# A minibinder against a DUF930 protein from Labrys

A glycine set into a helix is the most distinctive residue of this site on a DUF930 domain-containing protein from Labrys. Having no side chain, it leaves the helix backbone exposed. The site also takes in a second helix, a short strand and the C-terminal tail.

Target sequence: MKSTLLSIALIALALTPALARQNSKSSRTEAGLAKLAPADRFQQACDIELMERLRHESRPYKPDSVIAYALGDPHVSGDTLEGDGGAFRSGGIWYQYSFTCEATPDRMKVISLEYRVGEAVPRDQWDSHGLSIH

Starting binder, 91 residues: MESNEEVLERIREVFKDHPDVLEKVEKALEGSDLAAAVKNGNSDEIKRISKVIISSDLSDDERFRLFSRLSEVFPKQKLQIYFLWIQSYAQ

In silico complex, binder last:
């Protein structure tokens, strides 16, 4: 009985700080995005969403870098940003990806993101595309 | 193609109003191939410079100005530089 009550109290305390910290991070990310010019903000918002989606796949990635133009430039049409020349790094490997990202007119929020992870970029192509080892 | 000396001079111009920050940036860049970093988009130099900016006593507006000007020196890494700027808010 006593150990069960202690366990419940510890779990409740651990969850509360985590929720408060998550909300603070989201607020601070918005402040950073708001300083960017809209075109850069659009790309940054889409890249942040991509990294979050990659972490939540059934076989999750651990992305630490995203370059949406590595193999070809994305383009904007209205509130949609799309490209087929992206690359992201996870576990020391660069993977190609394509994407279609829709954001609000102020470019602060991603409405939708479709993406496809392709093949690893061959190691001998990394330097010419600005894909760093580190 | 810019030489290492030309890139370093552009970096000095970015930090000209903050000589204490510039000294730390120059130290962080010792031994770097800055011309290769600009051409190939290597991220190690950008990460070192960003740590110096983030650790400074400067205001958020001045830090953003430095990140923005830094992105002009390393245009292939503009979005990586802004990602590091946004990460500084996640701290």
């Amino acid at each position: 009985m006593k150990s069960t009550l202690l366990s419940i109290a510890l779990i409740a305390l651990a969850l509360t700080p985590a929720l408060a910290r998550q909300n603070s991070k989201s607020s601070r990310t918005e402040a950073g995005l708001a300083k960017l010019a809209p075109a850069d903000r659009f790309q940054q918002a889409c890249d942040i969403e991509l990294m979050e989606r990659l972490r939540h796949e059934s076989r999750p990635y651990k992305p630490d870098s995203v370059i949406a133009y590595a193999l070809g430039d994305p383009h904007v049409s209205g509130d949609t940003l799309e490209g087929d020349g992206g690359a992201f790094r996870s576990g020391g490997i660069w993977y190609q990806y394509s994407f279609t990202c829709e954001a609000t007119p102020d470019r602060m929020k991603v409405i939708s993101l479709e993406y496809r992870v392709g093949e690893a970029v061959p190691r001998d192509q990394w330097d010419s595309h600005g894909l760093s080892i580190h | 193609m810019e030489s290492n000396e030309e890139v370093l001079e552009r970096i000095r111009e970015v930090f000209k109003d903050h000589p204490d920050v510039l000294e730390k940036v120059e130290k962080a860049l010792e031994g770097s191939d800055l011309a290769a970093a600009v051409k190939n988009g290597n991220s190690d130099e950008i990460k070192r410079i960003s740590k110096v900016i983030i650790s400074s006593d400067l205001s958020d507006d001045e830090r953003f100005r430095l990140f923005s000007r830094l992105s002009e020196v390393f245009p292939k890494q503009k979005l990586q530089i802004y990602f590091l700027w946004i990460q500084s808010y996640a701290q």

All structures and binding changes here are computed, and none is confirmed by measurement.

Binder helix 6 lies across the target helices, passing over that glycine, G32. Binder helix 5 meets target K35 and L36, and helix 4 reaches the tail. Each design is made from, and compared with, the best one so far, called the parent.

## The two ends of the site

The first design is S43->D/Y89->R. Binder S43 hydrogen-bonds to target S132 and the H134 backbone, while binder Y89 rests on target R28, A31 and G32. Under these swaps, predicted affinity hardly moves. D43 only grazes the target, and R89 keeps G32 and hydrogen-bonds to the R28 backbone. Gains and losses may cancel, and neither swap is kept.

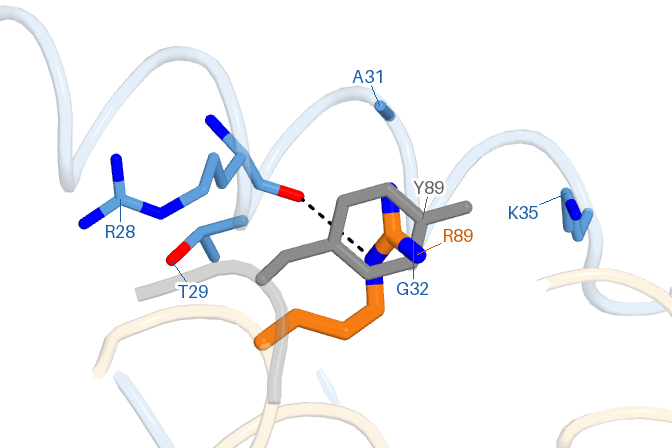
Binder Y89->R beside target R28, A31 and G32, with the old side chain gray, the new one orange and target residues blue. These views use one predicted model apiece and draw its polar contacts as dashes; the text goes by what most predictions agree on, which may be fewer bonds.

A90->L enlarges a binder residue near the end of helix 6 that only brushes target K25 and R28. So, variant versus parent: they are predicted to bind about the same. Leucine merely skims target R28 and T29, apparently finding nothing to fill. A90 stays.

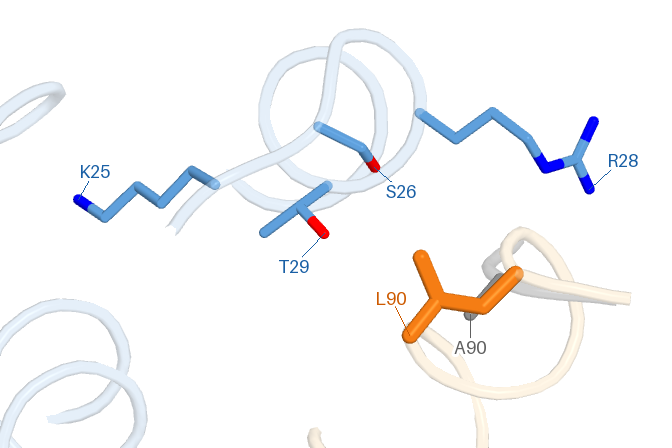
Binder A90->L near target K25, R28 and T29.

F64->D/L79->V alters two hydrophobic contacts: binder F64 against target K35 and L36, and binder L79 against target Q43 and Y69. The complex is likely far looser than the parent's. No reliable binding arrangement emerges, so new contacts cannot be read. A charge beside L36 or a β-branched valine in helix 6 could be responsible, and both swaps are dropped.

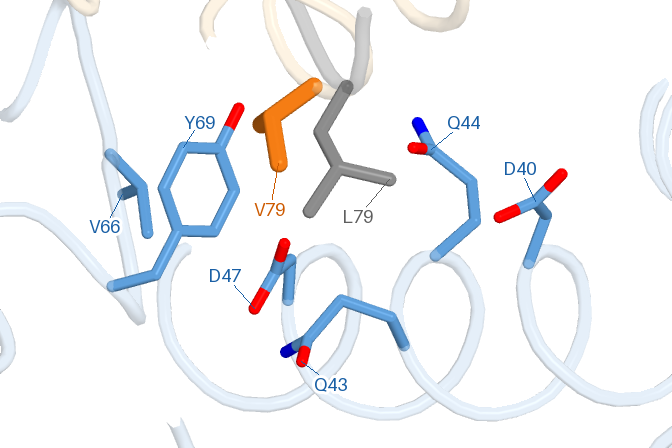
Binder L79->V with target Q43, Q44 and Y69.

## The target's tail and the region around its D40

K47->Y replaces a lysine of binder helix 4 that hydrogen-bonds to the target H134 backbone but sits close to target R89, another positive charge. Computed against the parent, the outcome is positive for binding. The tyrosine makes no lasting contact, so relief of charge repulsion is the likely benefit. This design becomes the parent.

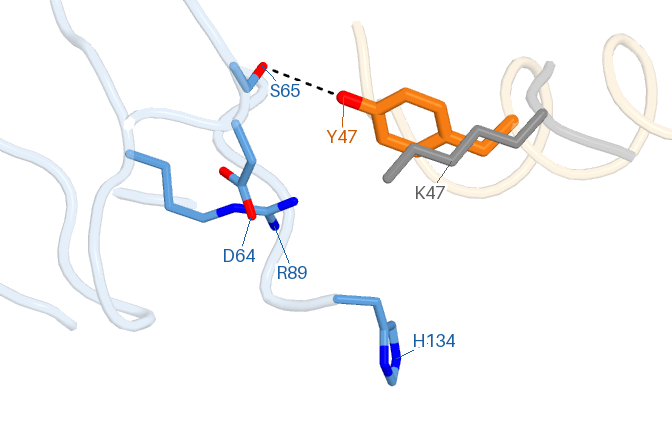
Binder K47->Y near target R89 and H134.

Y82->K changes a residue of binder helix 6 that leans on target L36. Our calculations indicate that it is roughly neutral toward complex formation. Lysine gives up L36 and forms a salt bridge with target D40, perhaps an even trade. Y82 stays.

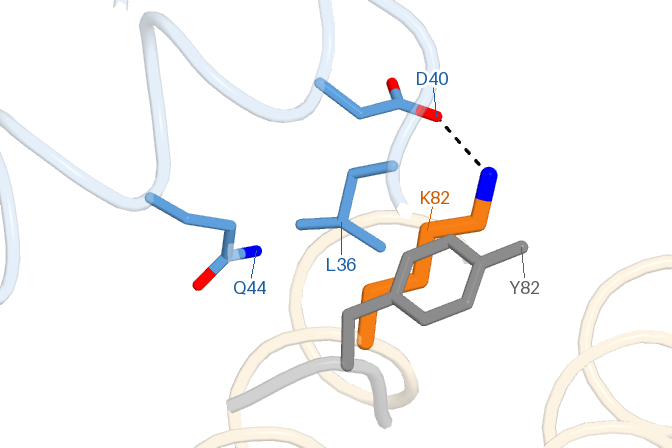
Binder Y82->K with target L36, D40 and Q44.

N42->S shortens a binder loop residue in faint contact with target D127 and G130. On this swap, predicted binding improves. Serine itself still only grazes G130, but binder Y47 now settles on target H134, and binder I86 on target G32 and I48, while some other contacts lapse. The effect seems indirect, perhaps through how the loop seats helix 4. S42 is carried forward.

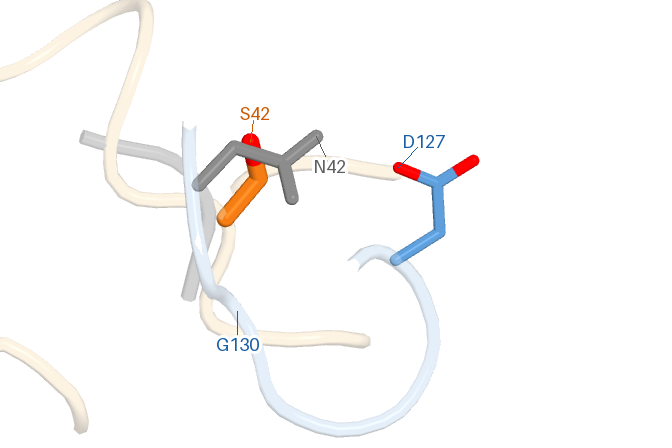
Binder N42->S near target D127 and G130.

In D44->M/F83->Y, binder D44 lies loosely by target S132 and H134, and binder F83 covers target D47 and M51. Under this pair, predicted affinity falls sharply. M44 holds no steady contact, Y83 shifts to target I48, and binder S43 and Y47 lose their hold on the tail. Either the lost aspartate or the added hydroxyl could be the cause. Neither swap is kept.

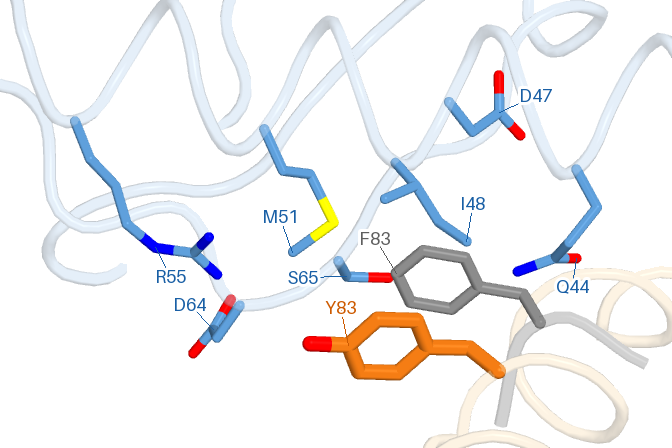
Binder F83->Y among target D47, I48 and M51.

K78->L/Q87->E changes binder K78, which forms a salt bridge with target D40, and binder Q87, which barely reaches target I48. So, variant versus parent: the variant is predicted to bind far more weakly. The model cannot place it with confidence. Removing the salt bridge and putting an acid near a hydrophobic residue are both plausible costs, and the parent stands.

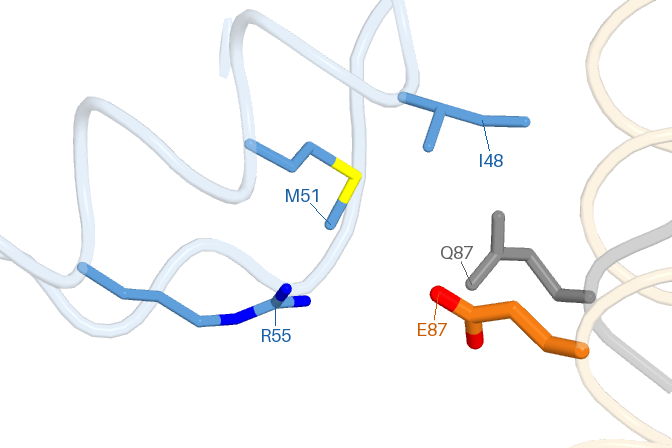
Binder Q87->E near target I48, M51 and R55.

D44->P acts alone on the binder aspartate that skirts target S132 and H134. The resulting complex is likely much looser than the parent's. Proline touches H134, but hydrogen bonds from binder S43 to target G130 and from binder Y89 to target R28 disappear, as does the salt bridge from binder D60 to R28. The aspartate may help position the binder in a way its light contacts conceal, which would also fit the methionine design. D44 stays.

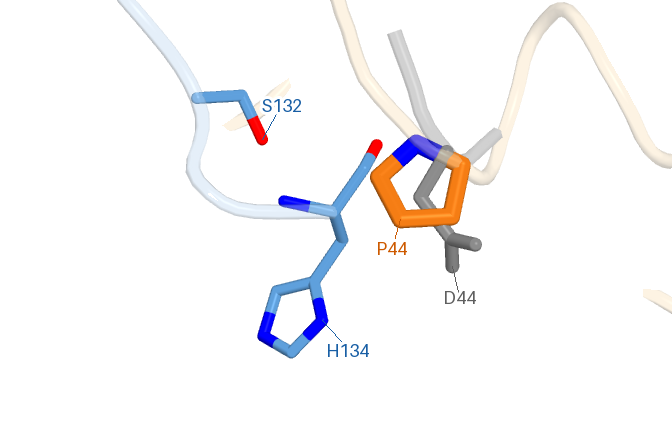
Binder D44->P by target S132 and H134, with the old binder laid onto the new pose.

## Helix 6 along the target helices

Y82->R again replaces the binder tyrosine resting on target L36. Computed against the parent, the outcome is negative for binding. Arginine keeps L36, reaches target Q44 and pairs with target D40, so the contacts do not explain the loss. As with lysine, a salt bridge from here brings no predicted gain. The swap is dropped.

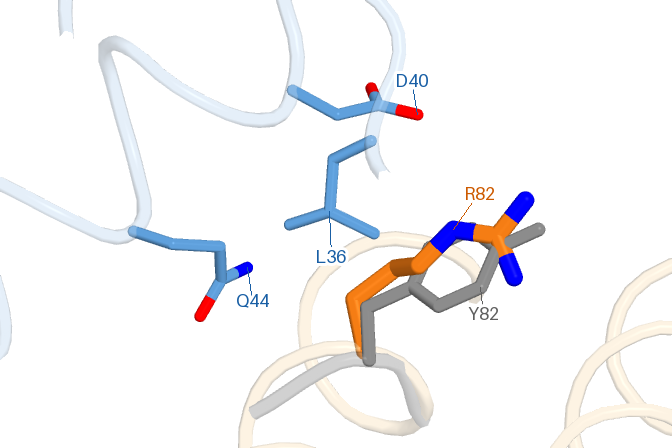
Binder Y82->R with target L36, D40 and Q44.

L79->P/I86->L comes next. Binder L79, near the start of helix 6, touches target D40, Q43 and Y69, and binder I86 touches target G32, L33 and I48. Our calculations indicate that the pair favors complex formation. P79 retains Y69 and a backbone hydrogen bond to target Q44, L86 retains G32 and L33, and binder K78 and Y82 close onto target D40. Proline often suits a helix's first turn, and leucine favors helices more than isoleucine does, so either may help. Both enter the new parent.

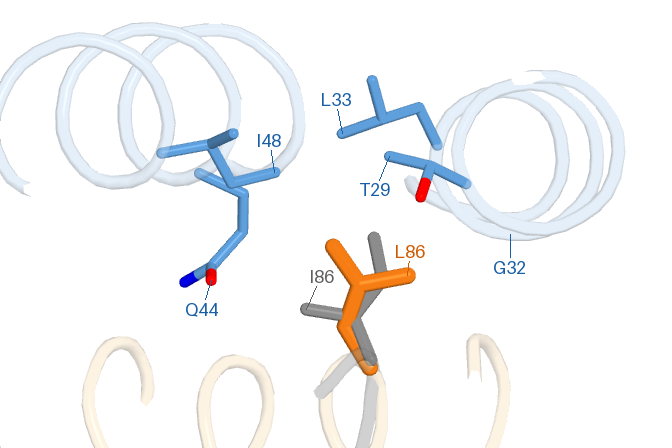
Binder I86->L among target G32, L33 and I48.

Q77->E/W85->F changes binder Q77, a loop residue just touching target Y69, and binder W85, which spans target G32, K35 and L36. With this pair, predicted binding suffers. E77 gains a hydrogen bond to Y69, but F85 no longer reaches L36. The smaller ring may cost more than the bond returns, though the pair cannot settle that. Neither is kept.

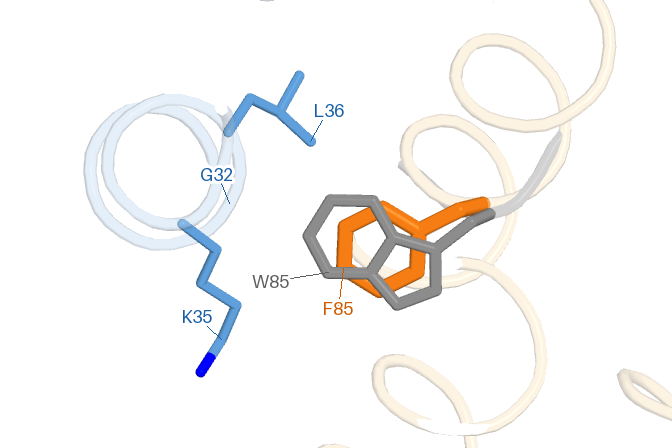
Binder W85->F over target G32, K35 and L36.

W85->Y/L86->V alters both that binder tryptophan and its neighbor, which sits on target G32 and L33. Under these swaps, predicted affinity drops steeply. Y85 keeps only G32 and V86 only L33, and binder Q80 loses its hydrogen bond to target S65. Two smaller side chains probably leave the glycine's surroundings underfilled. The parent stands.

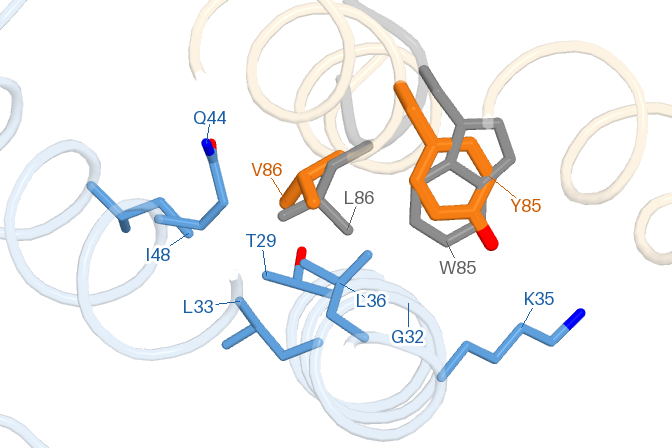
Binder W85->Y/L86->V with target G32, L33, K35 and L36.

## The target's strand and the surface around its G32

Q80->M replaces a binder glutamine that hydrogen-bonds to target S65 and lies against I67 on the same strand. So, variant versus parent: binding is predicted to be much the same. Those contacts go, but the M80 backbone bonds to target Y69 and binder Q77 moves against that ring, which may compensate. Q80 stays.

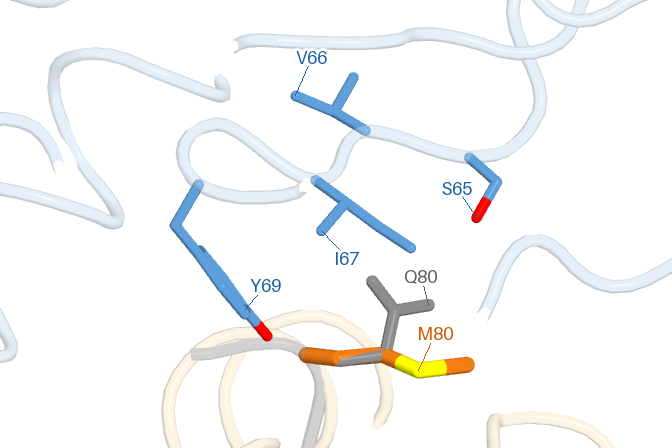
Binder Q80->M with target S65, I67 and Y69.

W85->F now comes alone, replacing the binder indole over target G32, K35 and L36. This complex is likely far looser than the parent's. Phenylalanine touches only G32, and binder Y89 loses target K35, suggesting that a single ring is too small. The milder loss in the earlier pair hints that E77 cushioned it. The swap is dropped.

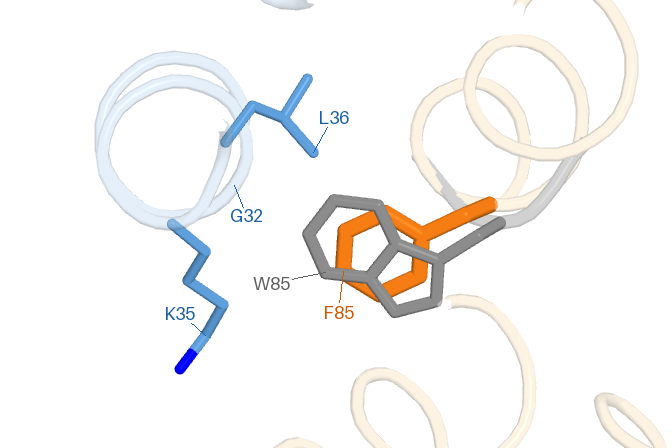
Binder W85->F beside target G32, K35 and L36.

In G41->A/Y89->F, binder G41 is a loop residue grazing target G130, and binder Y89 covers target A31, G32 and K35. Computed against the parent, the outcome is negative for binding. A41 now meets target Y69, F89 moves to target R28, and binder L86 loses target L33. The binder appears to shift, which either swap could cause. Neither is kept.

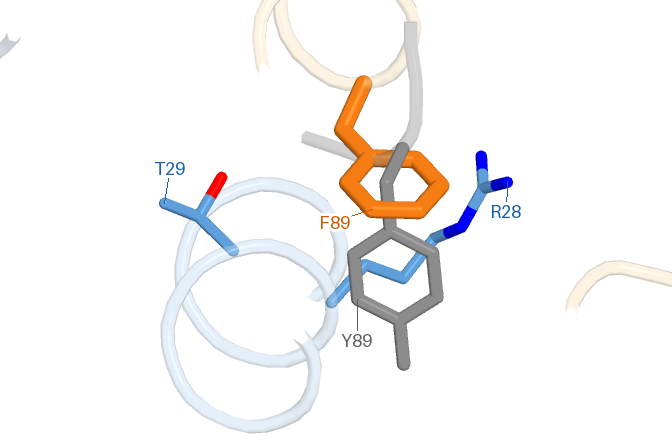
Binder Y89->F near target R28 and T29, with the old binder laid onto the new pose.

W85->Q puts a flexible polar side chain in place of the binder ring covering target G32, K35 and L36. Our calculations indicate that it strongly disfavors complex formation. Glutamine finds no stable contact, binder Y89 lets go of target A31, G32 and K35, and binder R63 comes near the like charge of target R28. The tryptophan seems to support Y89 as well as touching the target, and it stays.

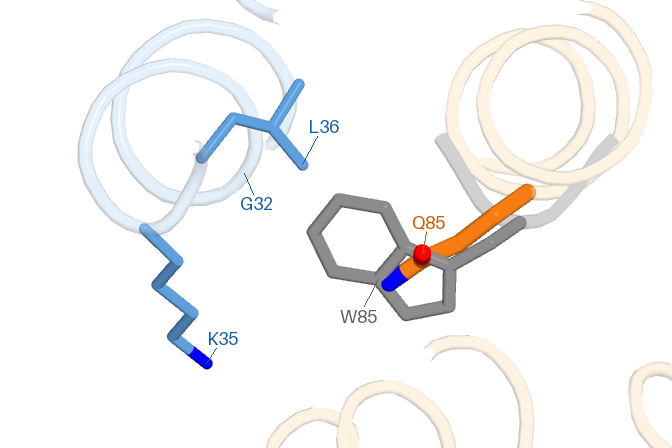
Binder W85->Q by target G32, K35 and L36.

W85->Y exchanges the same binder tryptophan, on the same three target residues, for a phenol. Here predicted binding suffers. Tyrosine reaches only target G32, and binder Y89 again loses its packing, consistent with a need for the broader indole. The loss is smaller than with L86->V included, suggesting that valine added its own cost. The parent stands.

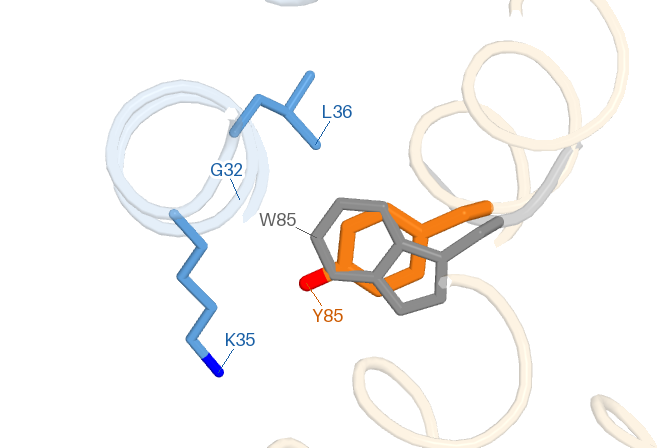
Binder W85->Y with target G32, K35 and L36.

Y82->L removes a binder ring that in this parent touches target L36, D40 and Q44. Under this swap, predicted affinity is essentially unchanged. Leucine keeps L36 and D40, so an aromatic ring seems optional here. The swap is not adopted.

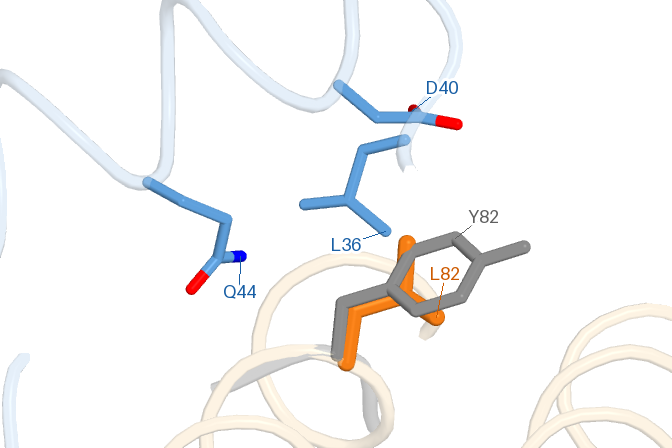
Binder Y82->L with target L36, D40 and Q44.

## The whole interface

The best design carries N42->S/K47->Y/L79->P/I86->L. It is predicted to bind far better than the starting binder, and its interface is modelled with confidence.

Final sequence: MESNEEVLERIREVFKDHPDVLEKVEKALEGSDLAAAVKNGSSDEIYRISKVIISSDLSDDERFRLFSRLSEVFPKQKPQIYFLWLQSYAQ

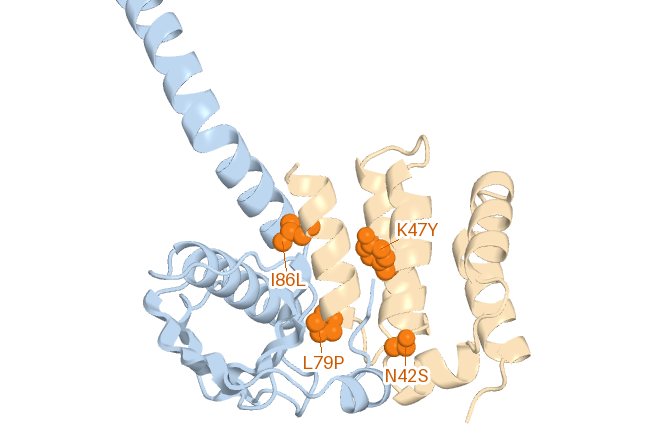
The final complex, with the target pale blue, the binder pale orange and side chains that differ from the start shown as orange spheres.

The predictions favor broad hydrophobic cover around target G32. Binder W85 is the clearest requirement, spanning target G32, K35 and L36 where phenylalanine, tyrosine and glutamine all fall short. Binder L86 and Y89 complete that cover, and valine at 86 appears unfavorable.

Further along, the favored design sets binder P79 on target Y69, F83 on target M51 and F64 on target K35 and L36, and pairs binder K78 with target D40. These positions were changed only in pairs, so their separate worth is uncertain. Binder positions 80 and 90 tolerate the hydrophobic swaps tried, and 82 accepts leucine or lysine, though arginine lowers predicted binding.

Toward the target's tail, the predictions favor serine at binder 42, aspartate at 44 and an uncharged tyrosine at 47. They argue against proline at 44, a positive charge beside target R89, and a smaller side chain in place of the tryptophan over the glycine.